Interviewer: The target is an ArnR1-like winged helix-turn-helix domain-containing protein from an unclassified Nitrosopumilus.

Target sequence: MKKAALILDVPVAIPCLSESRLERMDLNVVLRIARHLREDADLGITRLAIVCRMKHTTCKNYLNCMETLGWITHDRCIRLTPEGYRILK

Starting nanobody, numbered sequentially along the chain: QVQLQESGGGLVQPGGSLRLSCAASGSISIILVMGWYRQAPGKQREQVATIYSNGRTNYADSVKGRFTISRDNAKNTVYLQMNSLKPEDTAVYYCNAVFIADSGRFESSWGQGTQVTVSS

Predicted structure:
């Protein structure tokens, strides 16, 4: 019976975060990313993953969620938004 | 422990209006997004409207132009203004929040639901 699995995977308000994926998110990791972005305005995903000591895919997933929440922008470089600066101190 | 309390449901005639409220309480560091879902008998739960901490909103196509989501960050409360109601809007409406708990974990929570019935 797959009824419980469908309930657990019901899309929530953040498209990049299902209920099952929320358990893998850690605020300390988000704050570590934000700290490095405050220190270096020219970081791309690869360098950010290296300095944060995480896999590229993990870093990309965090950045995707942070961008969805409006905490960063990603054009040529990854930058904190004013909201990101305010929330991620 | 985080709890969501919905209110404002009821019986209304077609073309009428209702305003739903959902207040979040408990060990919440920050609300990331809140929203409304609905489930009619025999149907799957569907997204109605969501609002992010930065003010961005999303609406189901079936409610665009008729429903408006808003929030009061000081009270951790989200509102759904429902205008021009149709019988097809009849459902149990559930509030959902995605938040960072005081523990630092990302979590979600659902309310118990409030019934909206649109009928002559």
């Amino acid at each position: 019976m797959k009824k419980a699995a469908l309930i657990l995977d019901v899309p929530v308000a953040i498209p990049c975060l299902s209920e099952s994926r929320l358990e893998r998110m850690d605020l300390n990791v988000v704050l570590r990313i934000a700290r490095h972005l405050r220190e270096d305005a020219d970081l791309g995903i690869t360098r950010l993953a290296i300095v944060c000591r995480m896999k590229h895919t993990t870093c990309k997933n965090y950045l995707n969620c942070m961008e969805t929440l409006g905490w960063i922008t990603h054009d040529r470089c990854i930058r904190l938004t004013p909201e990101g600066y305010r929330i991620l101190k | 422990q985080v709890q969501l309390q919905e209110s404002g449901g009821g019986l209304v005639q077609p073309g009428g209006s209702l305003r739903l409220s959902c207040a979040a309480s408990g060990s919440i560091s920050i609300i990331l997004v809140m929203g409304w879902y609905r489930q009619a008998p025999g149907k799957q739960r569907e997204q109605v409207a969501t609002i992010y901490s930065n003010g961005r909103t999303n609406y189901a196509d079936s409610v665009k132009g008729r429903f408006t989501i808003s929030r009061d960050n000081a009270k951790n409360t989200v509102y759904l203004q429902m205008n021009s109601l149709k019988p097809e809007d009849t459902a149990v409406y559930y509030c959902n929040a995605v938040f960072i708990a005081d523990s630092g974990r990302f979590e979600s929570s659902w309310g118990q639901g409030t019934q909206v019935t649109v009928s002559s």

Designer: All structures and binding effects here are computed predictions, not experimental findings.

Interviewer: The first trial is Y52F+S53R, in the binder's CDR2. Y52 rests against target I14 and T68, while S53 grazes target L69, W71 and E83.

Designer: It scores above the start and becomes the incumbent. F52 keeps both contacts and adds target L69, so a ring without the hydroxyl may suit this greasy patch. R53 lands near the like-charged target R86, hardly an obvious benefit, but neither substitution is tested alone.

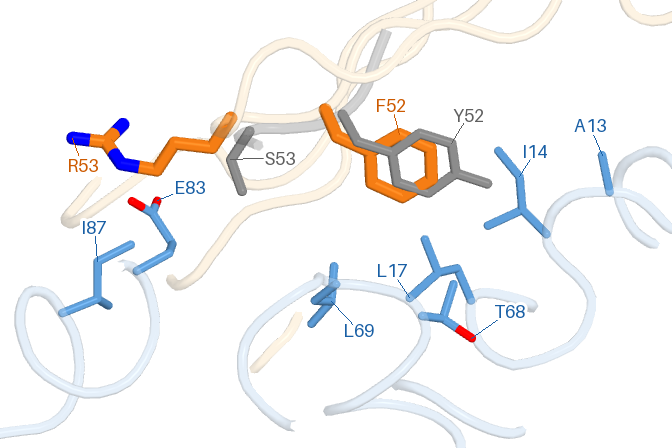
Y52F+S53R near target I14, T68, L69 and E83, with old side chains gray, new ones orange and target residues blue. Each close-up shows one of several predicted models, with close polar atoms joined by dashes; the description keeps to bonds found in a majority of the models.

Interviewer: What about I30L+V98D? I30 in CDR1 brushes target I87, and V98 in CDR3 meets target L22.

Designer: It scores far below the incumbent, with no reliable placement on the target. Putting a charge at a hydrophobic contact makes D98 the likelier culprit.

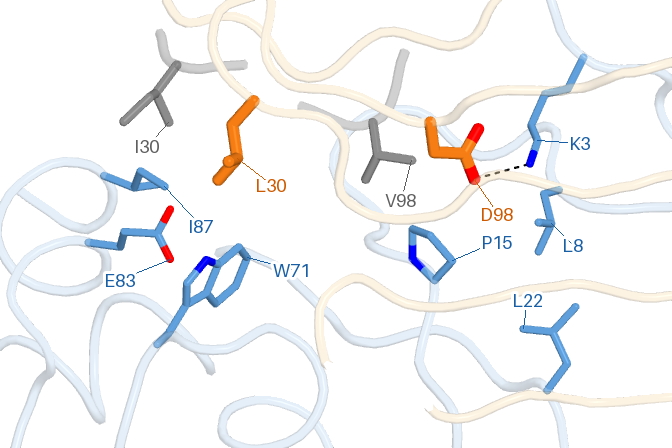
I30L+V98D with target L22, W71 and I87.

Interviewer: Next is T50S+R53S+I100D. T50 grazes target I14, R53 sits near target R86, and I100 leans on target L27.

Designer: The prediction puts it far behind, without a convincing arrangement. Serine 53 was tolerated at the start, so I suspect aspartate facing the target's leucine, though T50S may contribute.

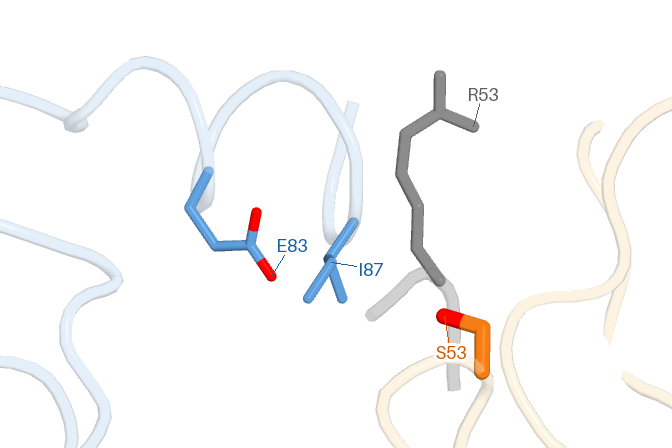
R53S with target E83 and I87.

Interviewer: And F52D+R53I+F106R? F52 covers target I14, T68 and L69, R53 neighbors target R86, and F106 spans target L22, M25, L27, V30 and W71.

Designer: This is expected to be a much weaker binder, and its position is unresolved. Two rings on largely nonpolar surfaces become charges, which are probably costly to bury.

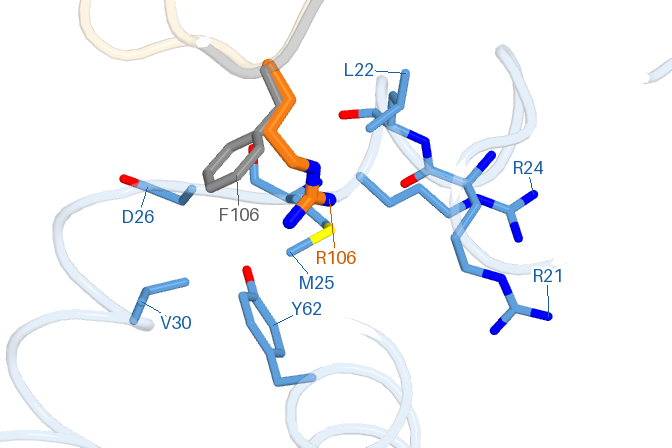
F106R laid onto the earlier design's pose, with target L22, M25 and V30.

Interviewer: Take I30L+R53Y+R105Y. I30 skims target I87, R53 is still beside target R86, and R105 has no lasting partner.

Designer: It comes out ahead in the prediction and is the new incumbent. L30 remains peripheral. Y53 hydrogen-bonds to target W71 and E83 and lies against E83 and I87, while Y105 covers target R24 and D26. The binder moves, losing target L22 but gaining a backbone hydrogen bond from F106 to target M25. Relieved repulsion and new aromatic contacts may both help.

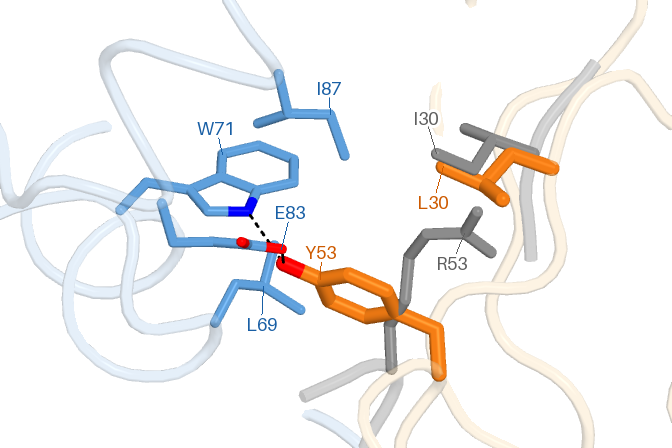
I30L+R53Y with target L69, W71, E83 and I87.

Interviewer: How does I100Q+G104T fare? I100 now just reaches target L27, and G104 bonds to that residue backbone to backbone.

Designer: It is expected to hurt badly. Both contacts survive, but the binder shifts, separating Y37 from target V12 and F106 from target D26. Branched threonine may restrict the loop where glycine allowed freedom.

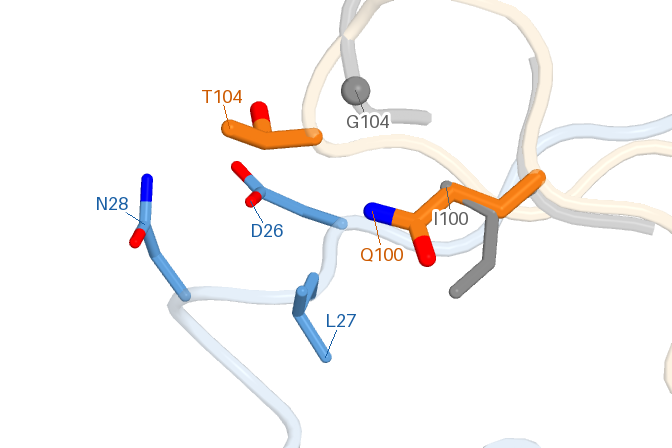
I100Q+G104T near target D26, L27 and N28, with the old binder laid onto the new pose.

Interviewer: Then L32V+V98I? L32 nestles against target L69 and W71, and V98 against target I14 and L17.

Designer: It scores far below the incumbent and finds no dependable fit. Both side chains stay hydrophobic, so shape may be the issue, with one shortened and the other enlarged.

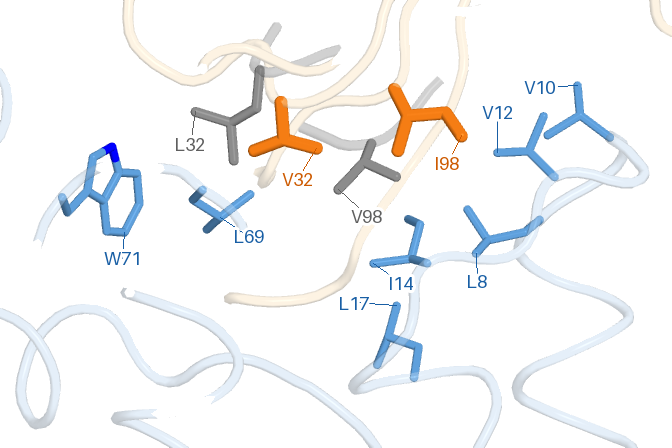
L32V+V98I with target I14, L17, L69 and W71.

Interviewer: Consider V33E+F52N+R56I+F106R. V33 touches target A13 and I14, and F52 target T68 and L69. R56 hydrogen-bonds to the target's T68 backbone, and F106 contacts target M25 through L27, V30 and W71.

Designer: These are predicted to destabilize the complex severely, leaving no trustworthy structure. Three hydrophobic contacts turn polar or charged and a hydrogen-bonding side chain disappears, so the blame may be shared.

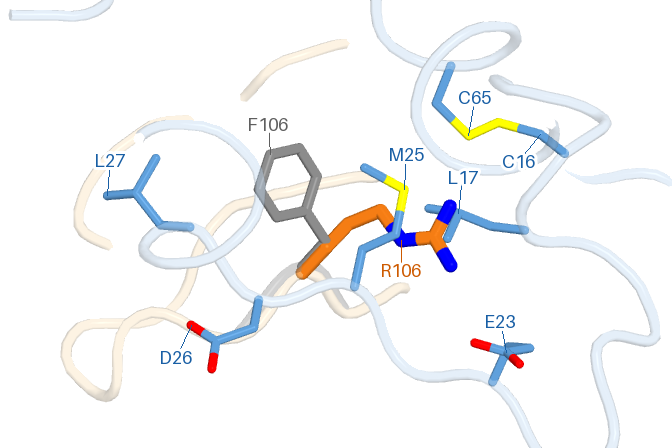
F106R laid onto the earlier design's pose, with target M25, D26 and L27.

Interviewer: What of V98M+E107W? V98 meets target I14 and L17, and E107 forms a salt bridge with target R24.

Designer: It falls far behind in the prediction. M98 trades target I14 for L69, W107 touches target K3, and binder Y37 loses target V12. The new contacts apparently cannot replace the charge pair and valine's compact fit.

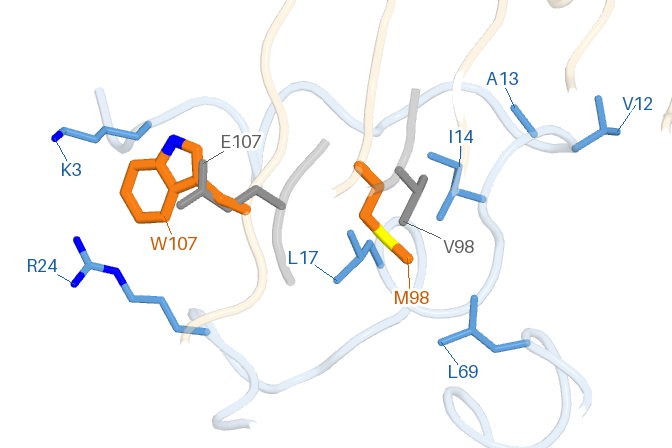
V98M+E107W with target K3, I14, L17, R24 and L69.

Interviewer: Now V33W+T50F+Y105N. V33 sits against target A13 and I14, T50 grazes target A13, and Y105 covers target R24 and D26.

Designer: A much weaker binder is expected, docked differently. W33 meets target L69, F50 has no consistent partner, and N105 only brushes target K3. Two large rings may crowd the space beside the target's A13.

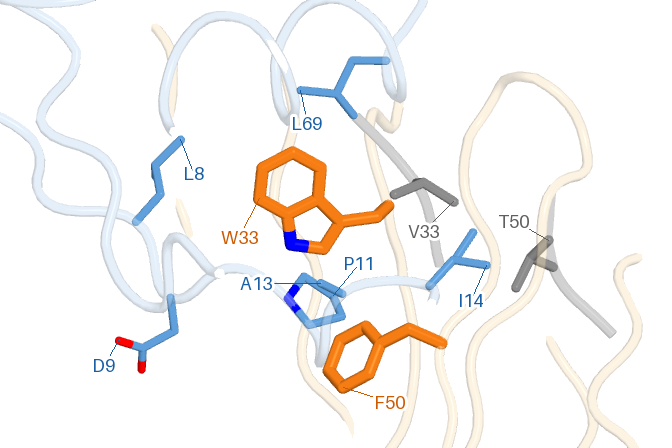
V33W+T50F with target A13, I14 and L69.

Interviewer: And V33M+Y105E+E107Y? V33 again starts at target A13 and I14, Y105 at target R24 and D26, and E107 paired with R24.

Designer: It scores below the incumbent and adopts another orientation. M33 contacts target I14 and P15, E105 holds nothing steadily, and Y107 skims target V12. Losing both contacts with target R24 plausibly matters.

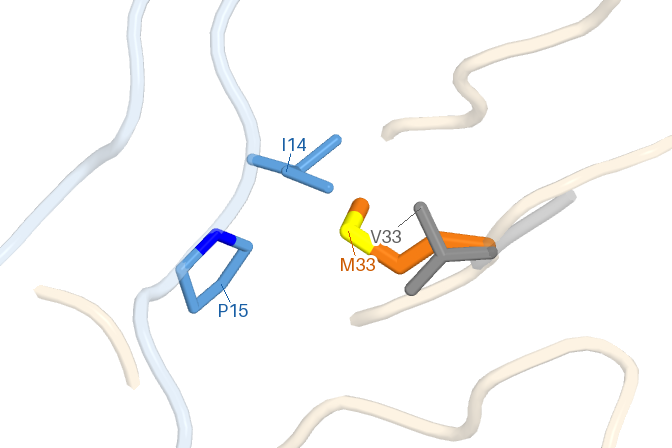
V33M near target I14 and P15, with the old binder laid onto the new pose.

Interviewer: Next comes V33T+R56S+G104F. V33 touches target A13 and I14, while R56 and G104 bond to the backbones of target T68 and L27, respectively.

Designer: It is expected to hurt greatly, and no clear binding mode emerges. Threonine adds polarity at a greasy contact, serine lacks arginine's reach, and phenylalanine may disturb the loop.

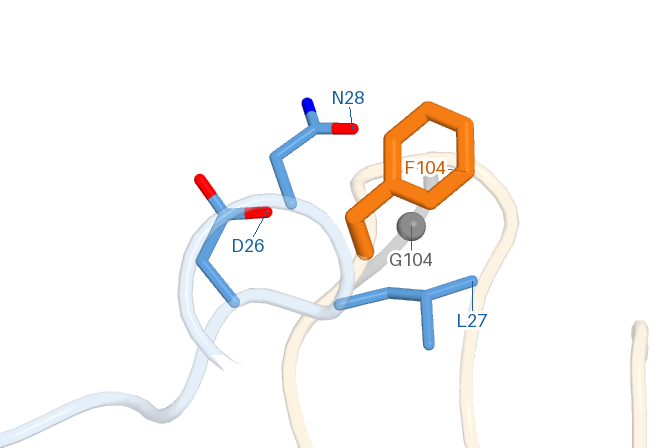
G104F laid onto the earlier design's pose, with target D26, L27 and N28.

Interviewer: What happens with Y53L+G104N+Y105W+F106I? Y53 hydrogen-bonds to target W71 and E83, and G104 to target L27. Y105 covers target R24 and D26, and F106 spans target M25 through L27, V30 and W71.

Designer: This is expected to be a stronger binder and takes over as incumbent. N104 keeps the backbone bond and also nestles against target L27, while W105 extends over target R24, M25 and D26. I106 retains target M25, including its backbone bond, and W71. L53 merely brushes target I87, and as the binder shifts, F52 loses target T68 and V98 loses target L17. A better CDR3 fit may outweigh these losses, though no single substitution can be credited.

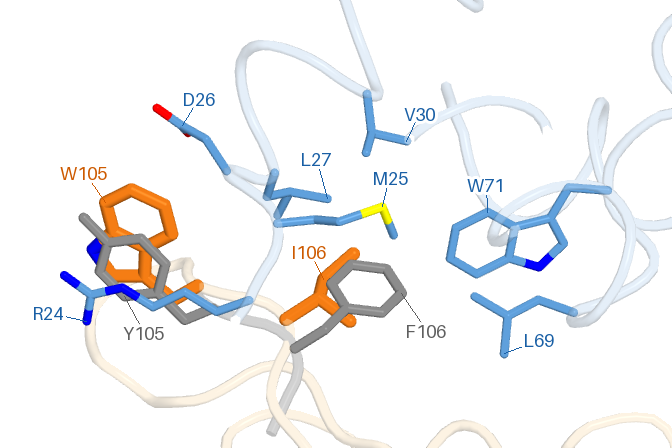
Y105W+F106I with target R24, M25, D26 and W71.

Interviewer: How about N104V+S108W? N104 bonds to and rests against target L27, and S108 grazes target P15 and L17.

Designer: It comes out behind in the prediction, even though W108 reaches target L17, E23 and R24 and I106 gains target L27. V104 keeps only the backbone bond. Valine may suit this loop poorly, and added contacts evidently don't guarantee improvement.

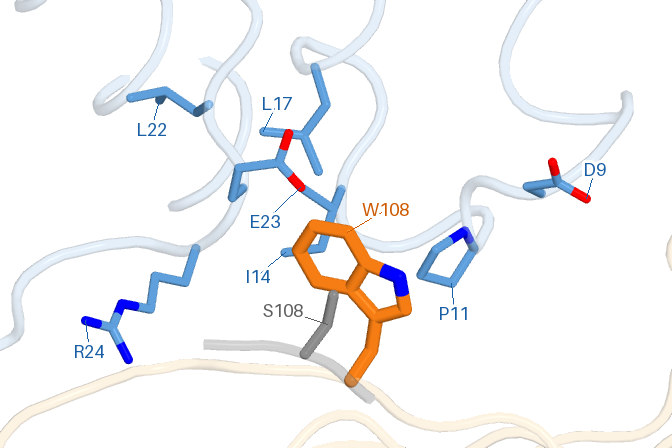
S108W with target L17, E23 and R24.

Interviewer: Then F52Y+L53F+N96L+I106S? F52 touches target L69, L53 skims target I87, N96 meets target I14, and I106 lies against target M25 and W71.

Designer: It scores far below the incumbent. Y52 moves to target T68, F53 gains target W71, E83 and I87, and L96 keeps target I14. S106 adds a hydrogen bond to target M25 but loses W71, and neighboring CDR3 contacts fall away as the binder shifts. Position 106 probably needs hydrophobic bulk.

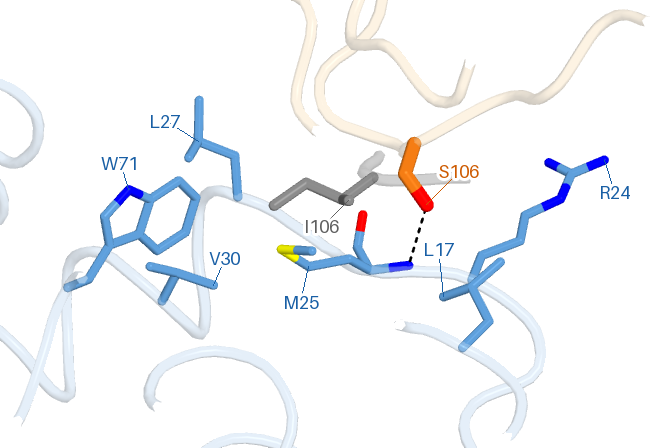
I106S with target M25, L27 and W71.

Interviewer: Take R56K+N104I. R56 lightly touches target T68, L69 and G70, and N104 holds target L27.

Designer: The pair is predicted to destabilize the complex substantially. K56 has no persistent partner, and I104 keeps just the backbone bond. Isoleucine may constrain the loop, although these modest contact changes hardly explain so large a drop.

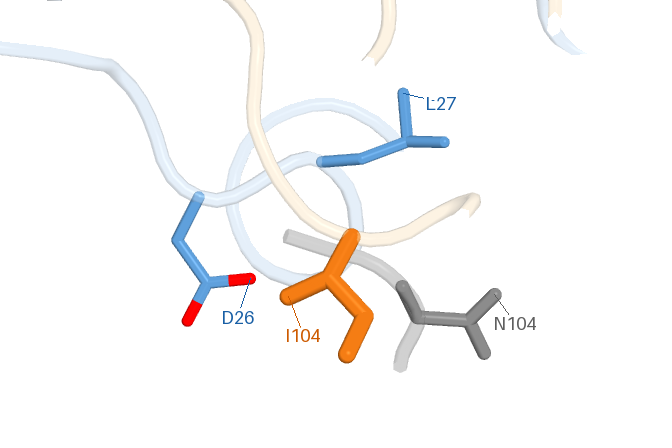
N104I with target D26 and L27.

Interviewer: And V33F+N54K+I100L+W105E? V33 grazes target L69, N54 meets target E83, I100 touches target L27, and W105 covers target R24 through D26.

Designer: The prediction leaves it far behind, with no credible docking. Replacing a broad ring with a negative charge near target D26 is one plausible cause among several.

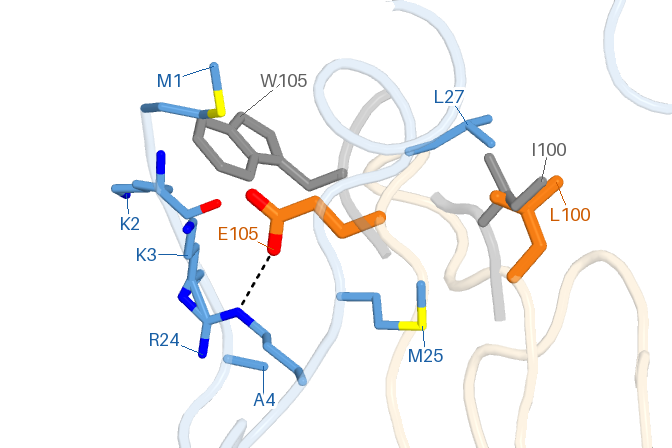
I100L+W105E with target R24, M25 and L27.

Interviewer: What about F52D+V98I+N104L? F52 rests on target L69, V98 on target I14, and N104 on target L27.

Designer: It is expected to be a far weaker binder. L104 preserves the target L27 contacts, but D52 disengages, I98 only brushes target C16, and the shifted binder's L32 loses target L69. Weakened hydrophobic packing is the likely cause.

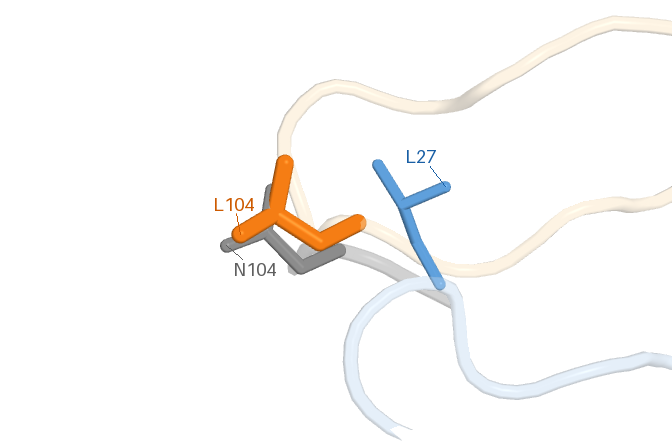
N104L with target L27.

Interviewer: Which design is best overall?

Designer: The one carrying I30L+Y52F+S53L+G104N+R105W+F106I. It scores far above the start, with a moderately confident predicted interface.

Its sequence is: QVQLQESGGGLVQPGGSLRLSCAASGSISLILVMGWYRQAPGKQREQVATIFLNGRTNYADSVKGRFTISRDNAKNTVYLQMNSLKPEDTAVYYCNAVFIADSNWIESSWGQGTQVTVSS

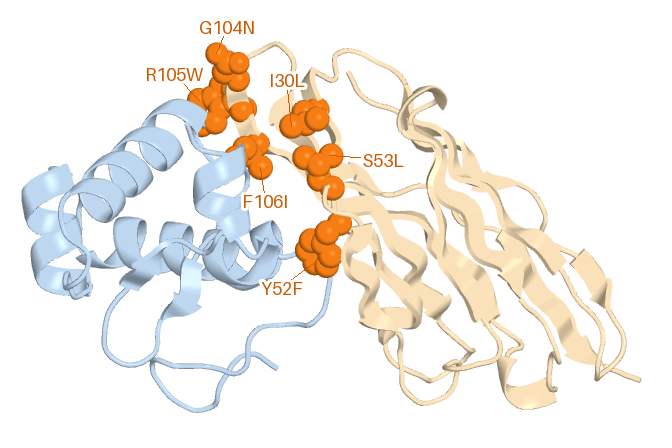
The whole final complex, with the target pale blue, the binder pale orange and side chains that differ from the start as orange spheres.

Interviewer: What does this target want from a binder?

Designer: The predictions favor hydrophobic side chains against target L69 and W71, supplied by binder L32, F52 and I106, with Y37, N96 and a compact V98 around target I14. Along target R24 through L27, they favor backbone hydrogen bonds from binder 104 and 106, nonpolar I100, an aromatic at 105, and E107 paired with R24. Position 104 fares best as asparagine or glycine, while 53 accepts varied side chains.

They disfavor charges at binder 52, 98, 100 and 106, small polar residues or glutamate at 105, and branched or bulky hydrophobics at 104. Every trial replacing V33, R56 or V98 also scores below its incumbent. Because substitutions always come in groups, these preferences remain inferences.